# Reshaping a minibinder against a YiiX/YebB-like hydrolase

The target is a YiiX/YebB-like N1pC/P60 family cysteine hydrolase from Arcobacteraceae.

Target sequence: MKKIFILFIFIPYYIFSETINLDRFKSGDIIFRKENSFLSDIFSKIDSFDYSHVGLVIKNNSNIFIYHMENEEDKSQDLKIEPISIFLENYQKYSTIRLKAPIDKEKLNFILNSYKNDKNLKFDLSFKLNNGDSNLYCSEFVNEIYKKLIGKNIYSYLYNILGEEGITIKSIYLNKNLFDIVEKK

Starting binder: SSKKFIRDALNLLPWLTQRLVKLLKEGDPEHDEAIEFIIELIIEITAELIKQLIRDANGDDDDDDD

In silico complex, binder last:
């Protein structure tokens, strides 16, 4: 009984590690996720893209956290900071991209702390640009962090999203001048 | 959760409707595919919203939502 229980615990952990290689992540990586959900399918359709959500990877020693904008029940702000295992717990697929140039990790942390302390941040499903610093899309959030970090926007072009200009997660992913694809699962 | 979906849907539907009205008022044939796509999205989201609201009104299955 006890030996079988121990083996059962290690087998799921081993399978999780083989599926998701945690050593491939670095702070500053941009992670793209697709889930099996109705709204994930809708967002994927709107952007004509395989993924429906985006977040920013922060690695502290061996701990990997994802900063992203998402609606949260019963919270005053929509900035979510969660372990990568929770961010990916229901993933259908994911991919990560990485800035080709080195990043200033201290500057990145300083920028993120300013957003972490902004209690008025809300997830904005409207895809509107310049809706105020406290009303950011998931794509707009990642772009604003990088804009402060490296001094320029990271989208490759503004998309006409349903007749309106916006930053899509696709326009960030396809910016091959700035990013390399590091993983695709 | 159903609460998160309902909140997200109620935020998204007005935006899609505003886009639809804007494109219809412009009358540009180049927008016909976008108009059709927005209509389909509104229909799909509304249908799922109604399903979730009916489940919530029945009271028993809040935790069973996908």
């Amino acid at each position: 009984m006890k030996k079988i229980f121990i083996l059962f615990i290690f087998i799921p952990y081993y399978i999780f590690s083989e599926t998701i290689n945690l050593d491939r992540f670095k702070s500053g990586d941009i992670i793209f996720r697709k889930e099996n959900s109705f709204l994930s399918d809708i967002f994927s359709k709107i952007d004509s893209f395989d993924y429906s959500h985006v977040g920013l990877v922060i690695k502290n020693n061996s701990n990997i956290f994802i900063y992203h904008m998402e609606n949260e029940e019963d919270k005053s702000q929509d900035l979510k900071i969660e372990p990568i295992s929770i961010f990916l717990e229901n993933y259908q697929k994911y991919s990560t991209i990485r800035l080709k140039a080195p990043i200033d990790k201290e500057k990145l942390n300083f920028i993120l702390n300013s957003y972490k302390n902004d209690k008025n941040l809300k997830f904005d499903l409207s895809f509107k640009l310049n809706n105020g610093d406290s009303n950011l899309y998931c794509s707009e959030f990642v772009n604003e962090i990088y804009k402060k970090l490296i001094g320029k926007n990271i989208y490759s072009y503004l998309y006409n999203i349903l007749g309106e200009e916006g930053i899509t997660i696709k326009s960030i992913y396809l910016n091959k001048n700035l990013f390399d694809i590091v993983e695709k699962k | 959760s159903s609460k998160k979906f309902i909140r997200d849907a109620l935020n998204l539907l007005p935006w899609l409707t505003q886009r639809l009205v804007k494109l219809l008022k412009e009358g540009d044939p180049e927008h016909d595919e976008a108009i059709e796509f927005i209509i389909e999205l509104i229909i799909e989201i509304t249908a799922e919203l109604i399903k979730q609201l009916i489940r919530d009104a029945n009271g028993d299955d809040d935790d069973d939502d996908d």

All structures and binding effects here come from computation, not experiment.

## The target's Leu162 loop and Phe38 helix

Problem: In round 1, are Arg19Met and Phe37Leu a predicted binding upgrade over the parent, the best design so far? Binder Arg19 lies along target residues 162–164, hydrogen-bonding to the Leu162 and Gly163 backbone and forming a salt bridge with Glu164. Binder Phe37 rests on target Lys45, Ile46 and Leu162.

Solution: No, they are a predicted downgrade, and the parent stays. No reliable bound structure emerges. Methionine lacks arginine's charge and hydrogen-bond donors, while leucine covers less surface than phenylalanine, so either could be responsible.

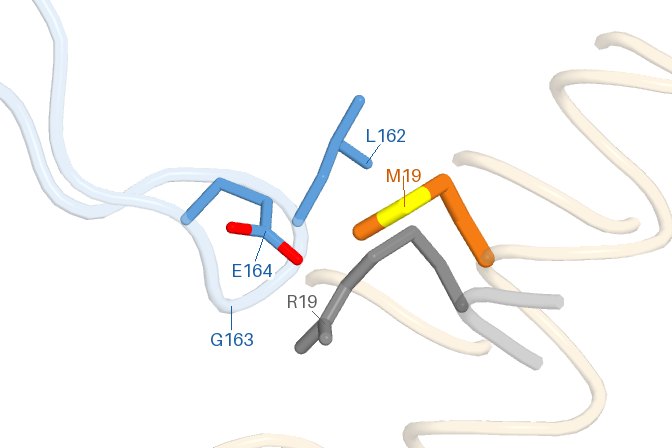
Arg19Met beside target Leu162, Gly163 and Glu164, with the old side chain gray, the new one orange and target residues blue. The close-ups each come from a single predicted structure, whose polar contacts are dashed; the text goes by what most predictions agree on, which may be fewer bonds.

Problem: Is any binding penalty predicted from round 2's Ala34Thr and Leu53Met? Neither helix 2 residue has a steady hold on the target.

Solution: None; it's a predicted bonus, and both replacements carry forward. Thr34 reaches target Leu162, while Met53 makes no lasting contact. Binder Asp8, Asn11 and Leu12 pick up target Asn131, Asn130 and Leu129 respectively, and binder Arg7 leaves target Asn71. Threonine's extra bulk may fill space beside Leu162, though its effect is not isolated.

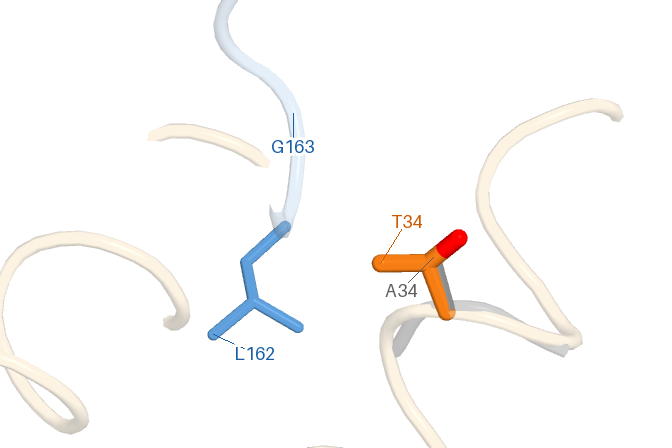
Ala34Thr beside target Leu162 and Gly163.

Problem: Should I expect round 3's Phe5Leu and Arg19Gly to leave binding intact, or change it? Binder Phe5 lies against target Phe38 and Leu39. Arg19 now hydrogen-bonds to the target's Ile161 and Leu162 backbone and pairs with Glu164.

Solution: Expect a large change for the worse; the parent is kept. The model cannot place this variant with confidence. Losing an aromatic ring and an entire arginine side chain plausibly weakens both ends of helix 1, and glycine may also loosen the helix.

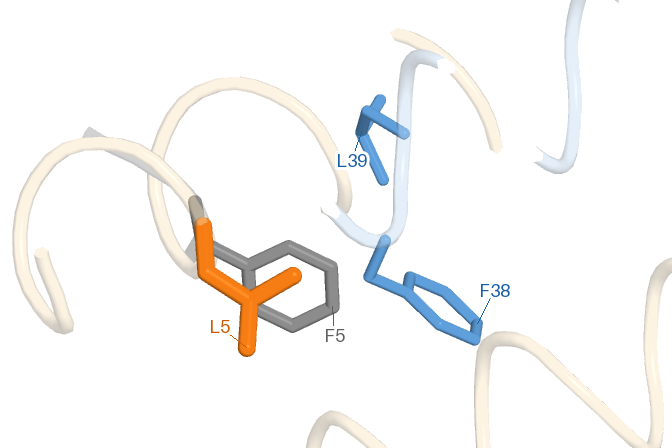
Phe5Leu beside target Phe38 and Leu39.

Problem: Do Leu12Ser and Leu41Val upgrade predicted binding in round 4? Binder Leu12 touches target Phe43 and Leu129, and binder Leu41 touches target Ile42 and Ile46.

Solution: No, they are a steep predicted downgrade and are dropped. The binding mode is unresolved. Both replacements shorten side chains facing hydrophobic residues, and serine adds polarity, so poorer burial is a likely explanation.

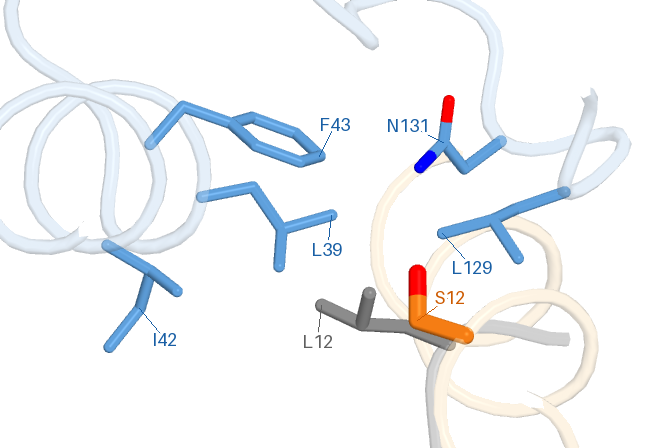
Leu12Ser, overlaid on the earlier design's pose, with target Leu39, Ile42, Phe43 and Leu129.

Problem: Does round 5 predict a binding penalty from Leu16Tyr, Arg19Leu and Ile38Leu? Binder Leu16 grazes target Leu162, and binder Ile38 rests against it. Arg19 holds the nearby target backbone and Glu164.

Solution: Yes, a heavy predicted penalty, so the parent stands. No trustworthy complex results. Leucine cannot supply Arg19's polar bonds, and tyrosine may crowd the site, but the three effects cannot be separated.

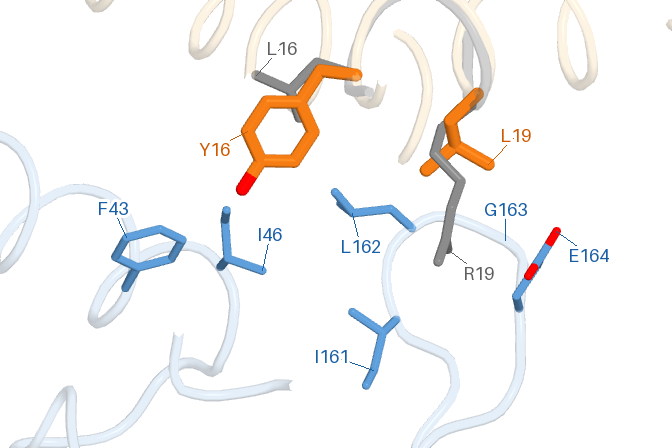
Arg19Leu and Leu16Tyr, overlaid on the earlier design's pose, with target Phe43, Ile46, Leu162 and Glu164.

## The middle of helix 1 and the face of helix 2

Problem: In round 6, should I expect Trp15Met, Ile45Val and Thr46Ala to preserve binding or alter it? Binder Trp15 contacts target Leu129, Leu136 and Leu162. Binder Ile45 meets target Phe38 and Ile42, while binder Thr46 has no steady partner.

Solution: Expect a change for the better; all three join the parent. Met15 settles against target Leu125, Ser126, Phe127 and Leu162. Val45 keeps isoleucine's partners, and Ala46 gains none. Flexible methionine may fit here better than a rigid ring, and alanine may steady helix 2. The gain comes despite Asp8 leaving target Asn131, Leu12 leaving target Leu129, and Arg19 losing its salt bridge.

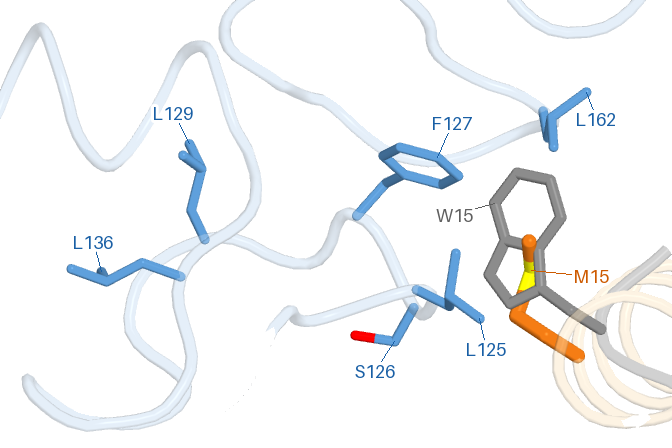
Trp15Met among target Leu125, Ser126, Phe127, Leu129, Leu136 and Leu162.

Problem: Are round 7's Pro14Ala and Val21Ile a predicted upgrade for binding? Both positions lie in helix 1, without consistent target contact.

Solution: Yes, they are a predicted upgrade, and both are kept. Neither new residue engages the target, so contacts do not explain the result. Proline interrupts helical hydrogen bonding, and alanine may better support the helix that presents Met15 and Arg19, although Ile21 could contribute too.

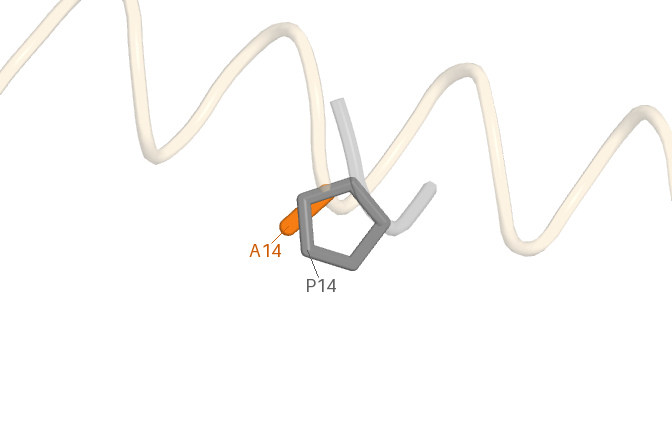
Pro14Ala, with no target residue near enough to draw.

Problem: Any predicted binding penalty from Thr34Asn and Glu48Arg in round 8? Binder Thr34 touches target Leu162, and binder Glu48 touches target Phe38.

Solution: Yes, a penalty is predicted, and the parent remains. Asn34 loses hold of Leu162, while Arg48 still meets Phe38. Asparagine lacks threonine's methyl group and probably suits a leucine neighbor less well, but the charge reversal may also matter.

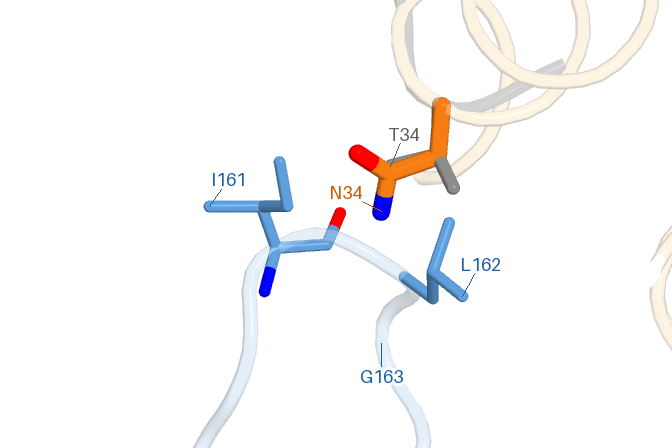
Thr34Asn beside target Ile161, Leu162 and Gly163.

Problem: Should I expect binding to stay intact or change with round 9's Lys4Leu, Met15Pro and Glu48Ser? Binder Lys4 forms a salt bridge with target Glu70. Binder Met15 lies on target Phe127 and Leu162, and Glu48 on target Phe38.

Solution: Expect it to become much worse; none is adopted. Leu4 merely brushes target Glu73, Pro15 trades methionine's partners for target Leu125, and Ser48 retains Phe38. Binder Asp8 and Leu41 gain target Leu39 and Lys45 respectively. Proline probably both distorts the helix and leaves hydrophobic surface uncovered, and the lost charge pair may add to the cost.

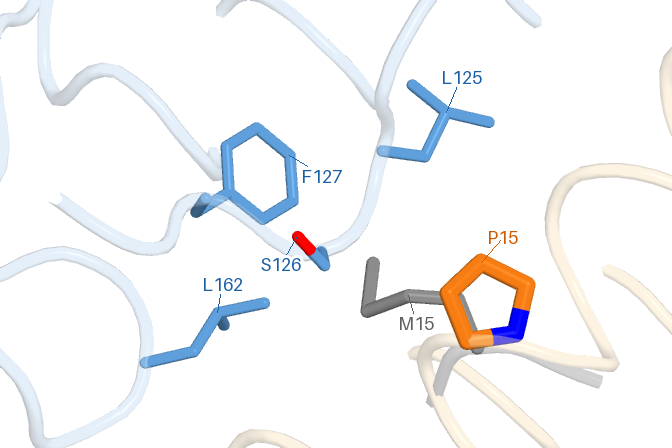
Met15Pro beside target Leu125, Ser126, Phe127 and Leu162.

## The polar rim and the Ile42–Phe43 patch

Problem: In round 10, do Lys22Met and Lys25Asp improve on the parent's predicted binding? Binder Lys22 forms a salt bridge with target Glu164, while binder Lys25 has no regular contact.

Solution: No, it's a sideways move in the prediction, and the parent stays. Met22 leans on Glu164 without pairing charges, and Asp25 remains unengaged. This salt bridge seems dispensable, perhaps because water competes for charges at the rim.

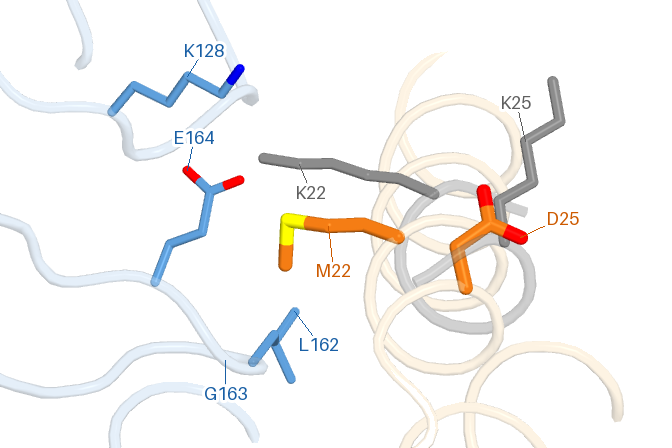
Lys22Met and Lys25Asp near target Lys128, Leu162, Gly163 and Glu164.

Problem: Is binding predicted to pay a penalty for round 11's Leu12Val and Gln18Glu? Binder Leu12 sits against target Phe43, and binder Gln18 has no stable partner.

Solution: No penalty is predicted, and no bonus either, so the parent is unchanged. Val12 keeps Phe43, and Glu18 finds no partner. Set beside round 4, this suggests that position 12 can shrink somewhat if it stays hydrophobic.

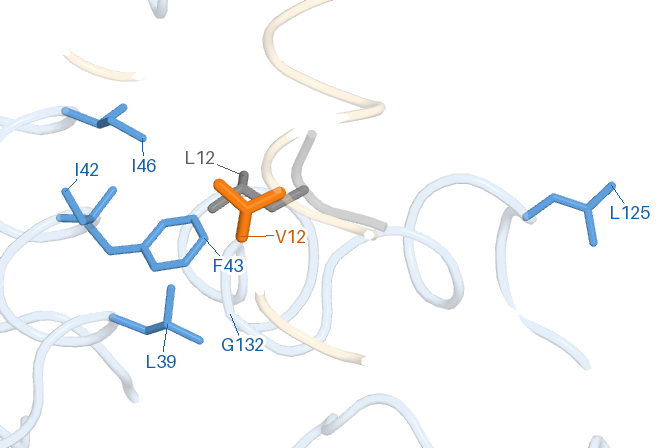
Leu12Val among target Leu39, Ile42, Phe43 and Ile46.

Problem: Should I expect Arg7Tyr and Leu41Trp to leave binding as it is in round 12, or shift it? Binder Arg7 lies against target Glu73, and Leu41 against target Ile42 and Ile46.

Solution: Expect a sharp shift for the worse; both are discarded. The model finds no convincing placement. Tryptophan may overfill leucine's space, and tyrosine removes a positive charge beside an acidic loop. With valine also faring poorly, position 41 may be size-sensitive, though neither replacement is tested alone.

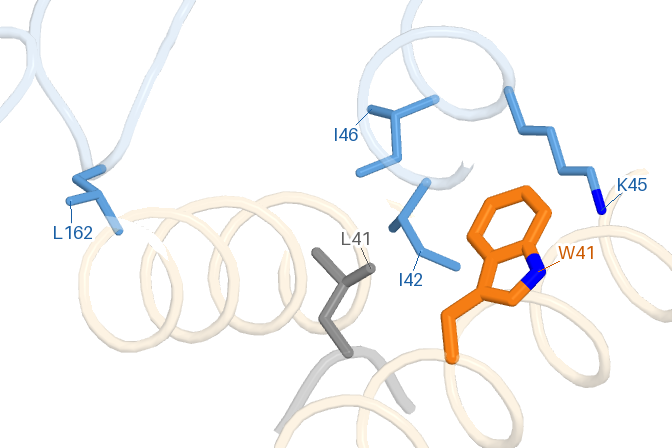
Leu41Trp beside target Ile42, Lys45, Ile46 and Leu162.

Problem: Are Leu12Asn and Glu44Ile an upgrade for modelled binding in round 13? Leu12 contacts target Phe43. Binder Glu44 lies across target Phe38 and Ile42 and forms a salt bridge with target Lys45.

Solution: No, they are a major predicted downgrade, leaving the parent in place. The bound arrangement is uncertain. Asparagine, like serine, offers a polar group to a hydrophobic patch, and isoleucine cannot pair with lysine. Either mismatch could account for the loss.

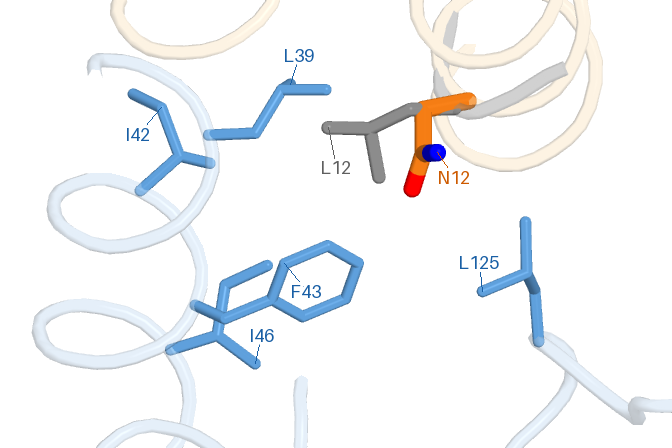
Leu12Asn, overlaid on the earlier design's pose, with target Leu39, Ile42, Phe43 and Ile46.

Problem: Any computed binding penalty from round 14's Asp8Asn and Glu44Arg? Binder Asp8 only skims target Leu39 and Asn71. Glu44 meets target Phe38 and Ile42 and pairs with Lys45.

Solution: Yes, a large predicted penalty, and neither is retained. The binder shifts, and Arg19 loses its packing against target Leu162. Asn8 still skims Leu39, while Arg44 keeps only Phe38. A positive charge facing Lys45 is the likelier cause, consistent with round 13 in suggesting that the acid matters.

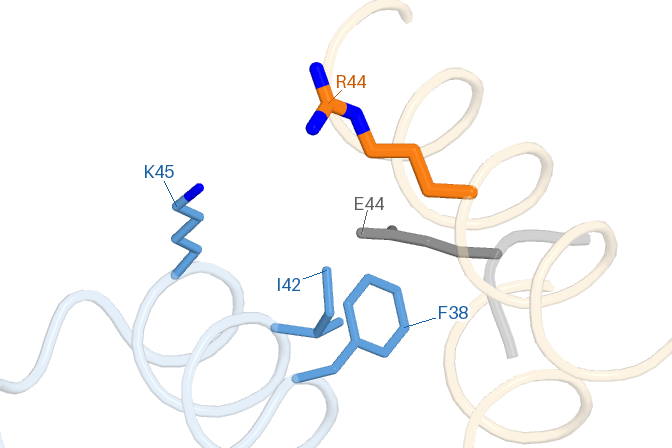
Glu44Arg beside target Phe38, Ile42 and Lys45.

## Around Leu162 and along helix 1

Problem: Should I expect round 15's Phe5Ile and Arg19Ser to maintain binding or change it? Phe5 covers target Phe38 and Leu39. Arg19 hydrogen-bonds to the target's Ile161 and Leu162 backbone and rests on Leu162 and Glu164.

Solution: Expect a severe change for the worse; the parent holds. The binder moves, and Ile5 makes no steady contact. Ser19 keeps its backbone bond and packing with Leu162 but loses Ile161 and Glu164. Asp8 gains target Leu39, while Lys4 loses target Glu70 and Thr34 loses Leu162. Both replacements probably lack the reach of the originals.

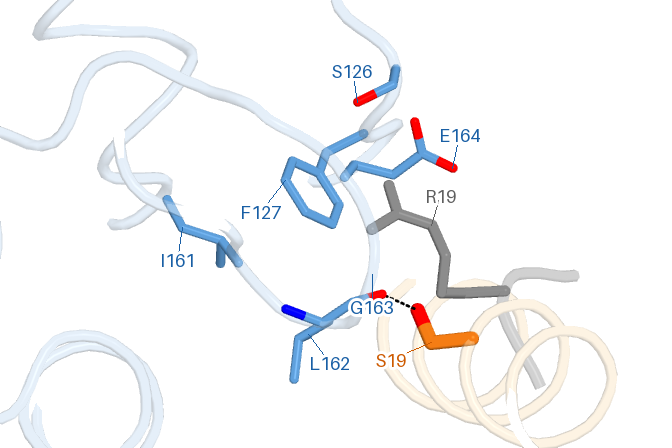
Arg19Ser beside target Phe127, Ile161, Leu162 and Glu164.

Problem: In round 16, are Arg19Ala and Glu48Ala a predicted binding upgrade? Arg19 grips the target's Ile161–Glu164 stretch through backbone hydrogen bonds and packing, and Glu48 touches target Phe38.

Solution: No, they are a large predicted downgrade and are set aside. Ala19 only touches Leu162, and Ala48 keeps Phe38. Binder Thr34 and Phe37 both leave Leu162, and Lys4 loses target Glu70. Arg7 gains a salt bridge with target Glu73, and Leu41 reaches target Lys45. Losing arginine's hold plausibly loosens the whole cluster around Leu162.

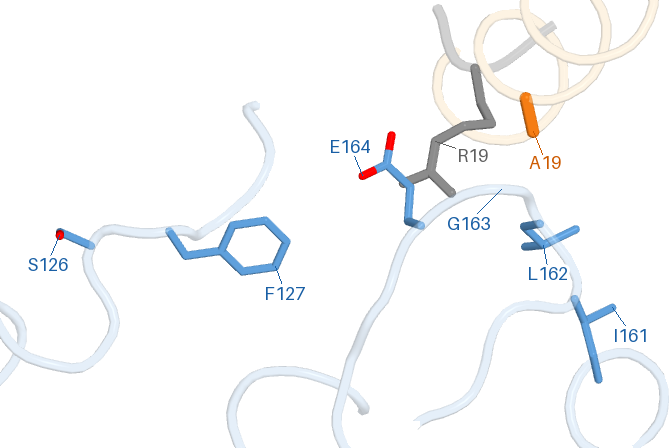
Arg19Ala beside target Phe127, Ile161, Leu162 and Glu164.

Problem: Do Asn11Asp and Ile38Val bring a predicted binding penalty in round 17? Binder Asn11 makes glancing contact with target Asn71, and binder Ile38 sits on target Leu162.

Solution: None is predicted, nor any bonus, and the parent is retained. Asp11 meets target Asn131, and Val38 preserves the Leu162 contact, apparently offering enough hydrophobic surface. Lys4's salt bridge with target Glu70 disappears, which suggests it is not essential.

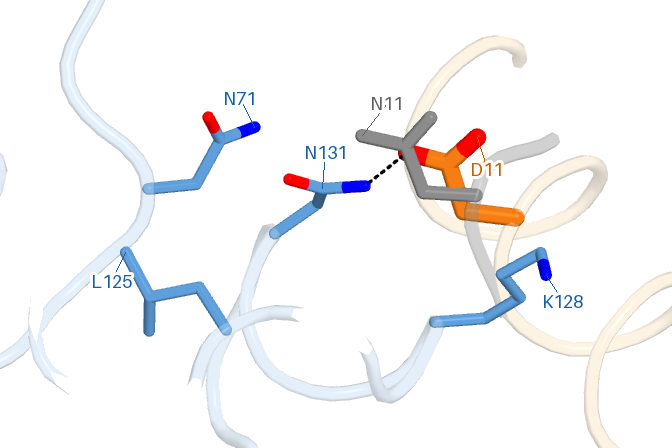
Asn11Asp near target Asn71, Leu125, Lys128 and Asn131.

Problem: Should I expect Arg19Met and Leu23Glu to leave binding intact in round 18, or change it? Arg19 bonds to the target's Ile161 and Leu162 backbone and lies on Leu162 and Glu164. Binder Leu23 grazes Leu162.

Solution: Expect a large change for the worse; the parent stays. The binder repositions, putting Met19 and Leu16 on target Ile46 and leaving Glu23 unengaged. Met15 exchanges target Leu162 for Leu129. Binder Ser1 gains a hydrogen bond to target Glu73, while Arg7 leaves that residue and Lys4 leaves target Glu70. As round 1 also suggests, methionine's length seems no substitute for arginine's hydrogen bonds, though the new acid could contribute.

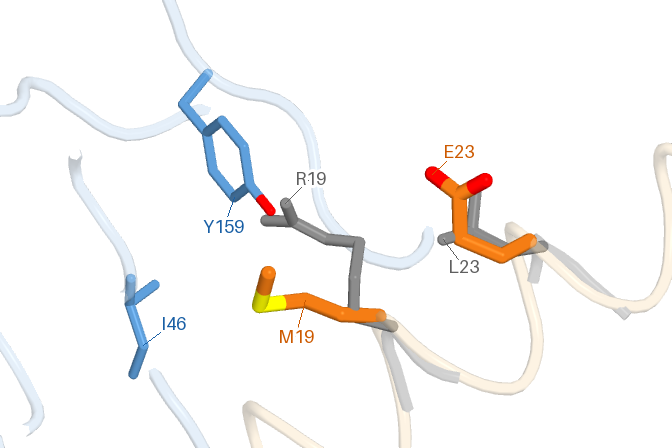
Arg19Met and Leu23Glu, with the old binder overlaid on the new pose, near target Ile46 and Tyr159.

## What this target wants from a binder

The best design comes from round 7 and combines Pro14Ala, Trp15Met, Val21Ile, Ala34Thr, Ile45Val, Thr46Ala and Leu53Met. It is predicted to bind far better than the starting design, with a confidently modelled interface.

Final binder: SSKKFIRDALNLLAMLTQRLIKLLKEGDPEHDETIEFIIELIIEVAAELIKQMIRDANGDDDDDDD

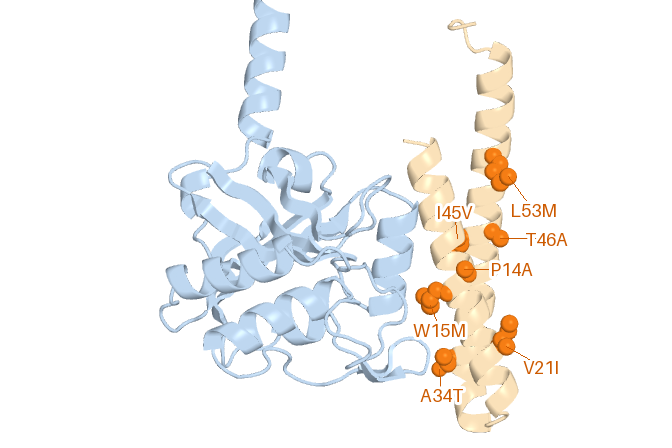
The final complex, with the target pale blue, the binder pale orange and side chains that differ from the start as orange spheres.

The predictions favor hydrophobic cover for two target regions. Around target Leu162, they favor binder Met15, Thr34, Phe37 and isoleucine or valine at 38. Along the target helix bearing Phe38, Leu39, Ile42, Phe43 and Ile46, they favor binder Phe5, leucine or valine at 12, Leu41 and Val45.

Among polar residues, they favor binder Arg19 reaching the target's Ile161–Leu162 backbone, and binder Glu44 facing target Lys45. Every variant that replaces either fares worse, though always alongside other replacements. The rim salt bridges from binder Lys4 and Lys22 look more negotiable.

The predictions disfavor proline in the middle of helix 1, polar residues at binder position 12, a smaller or much larger residue at 41, and positive charge at 44.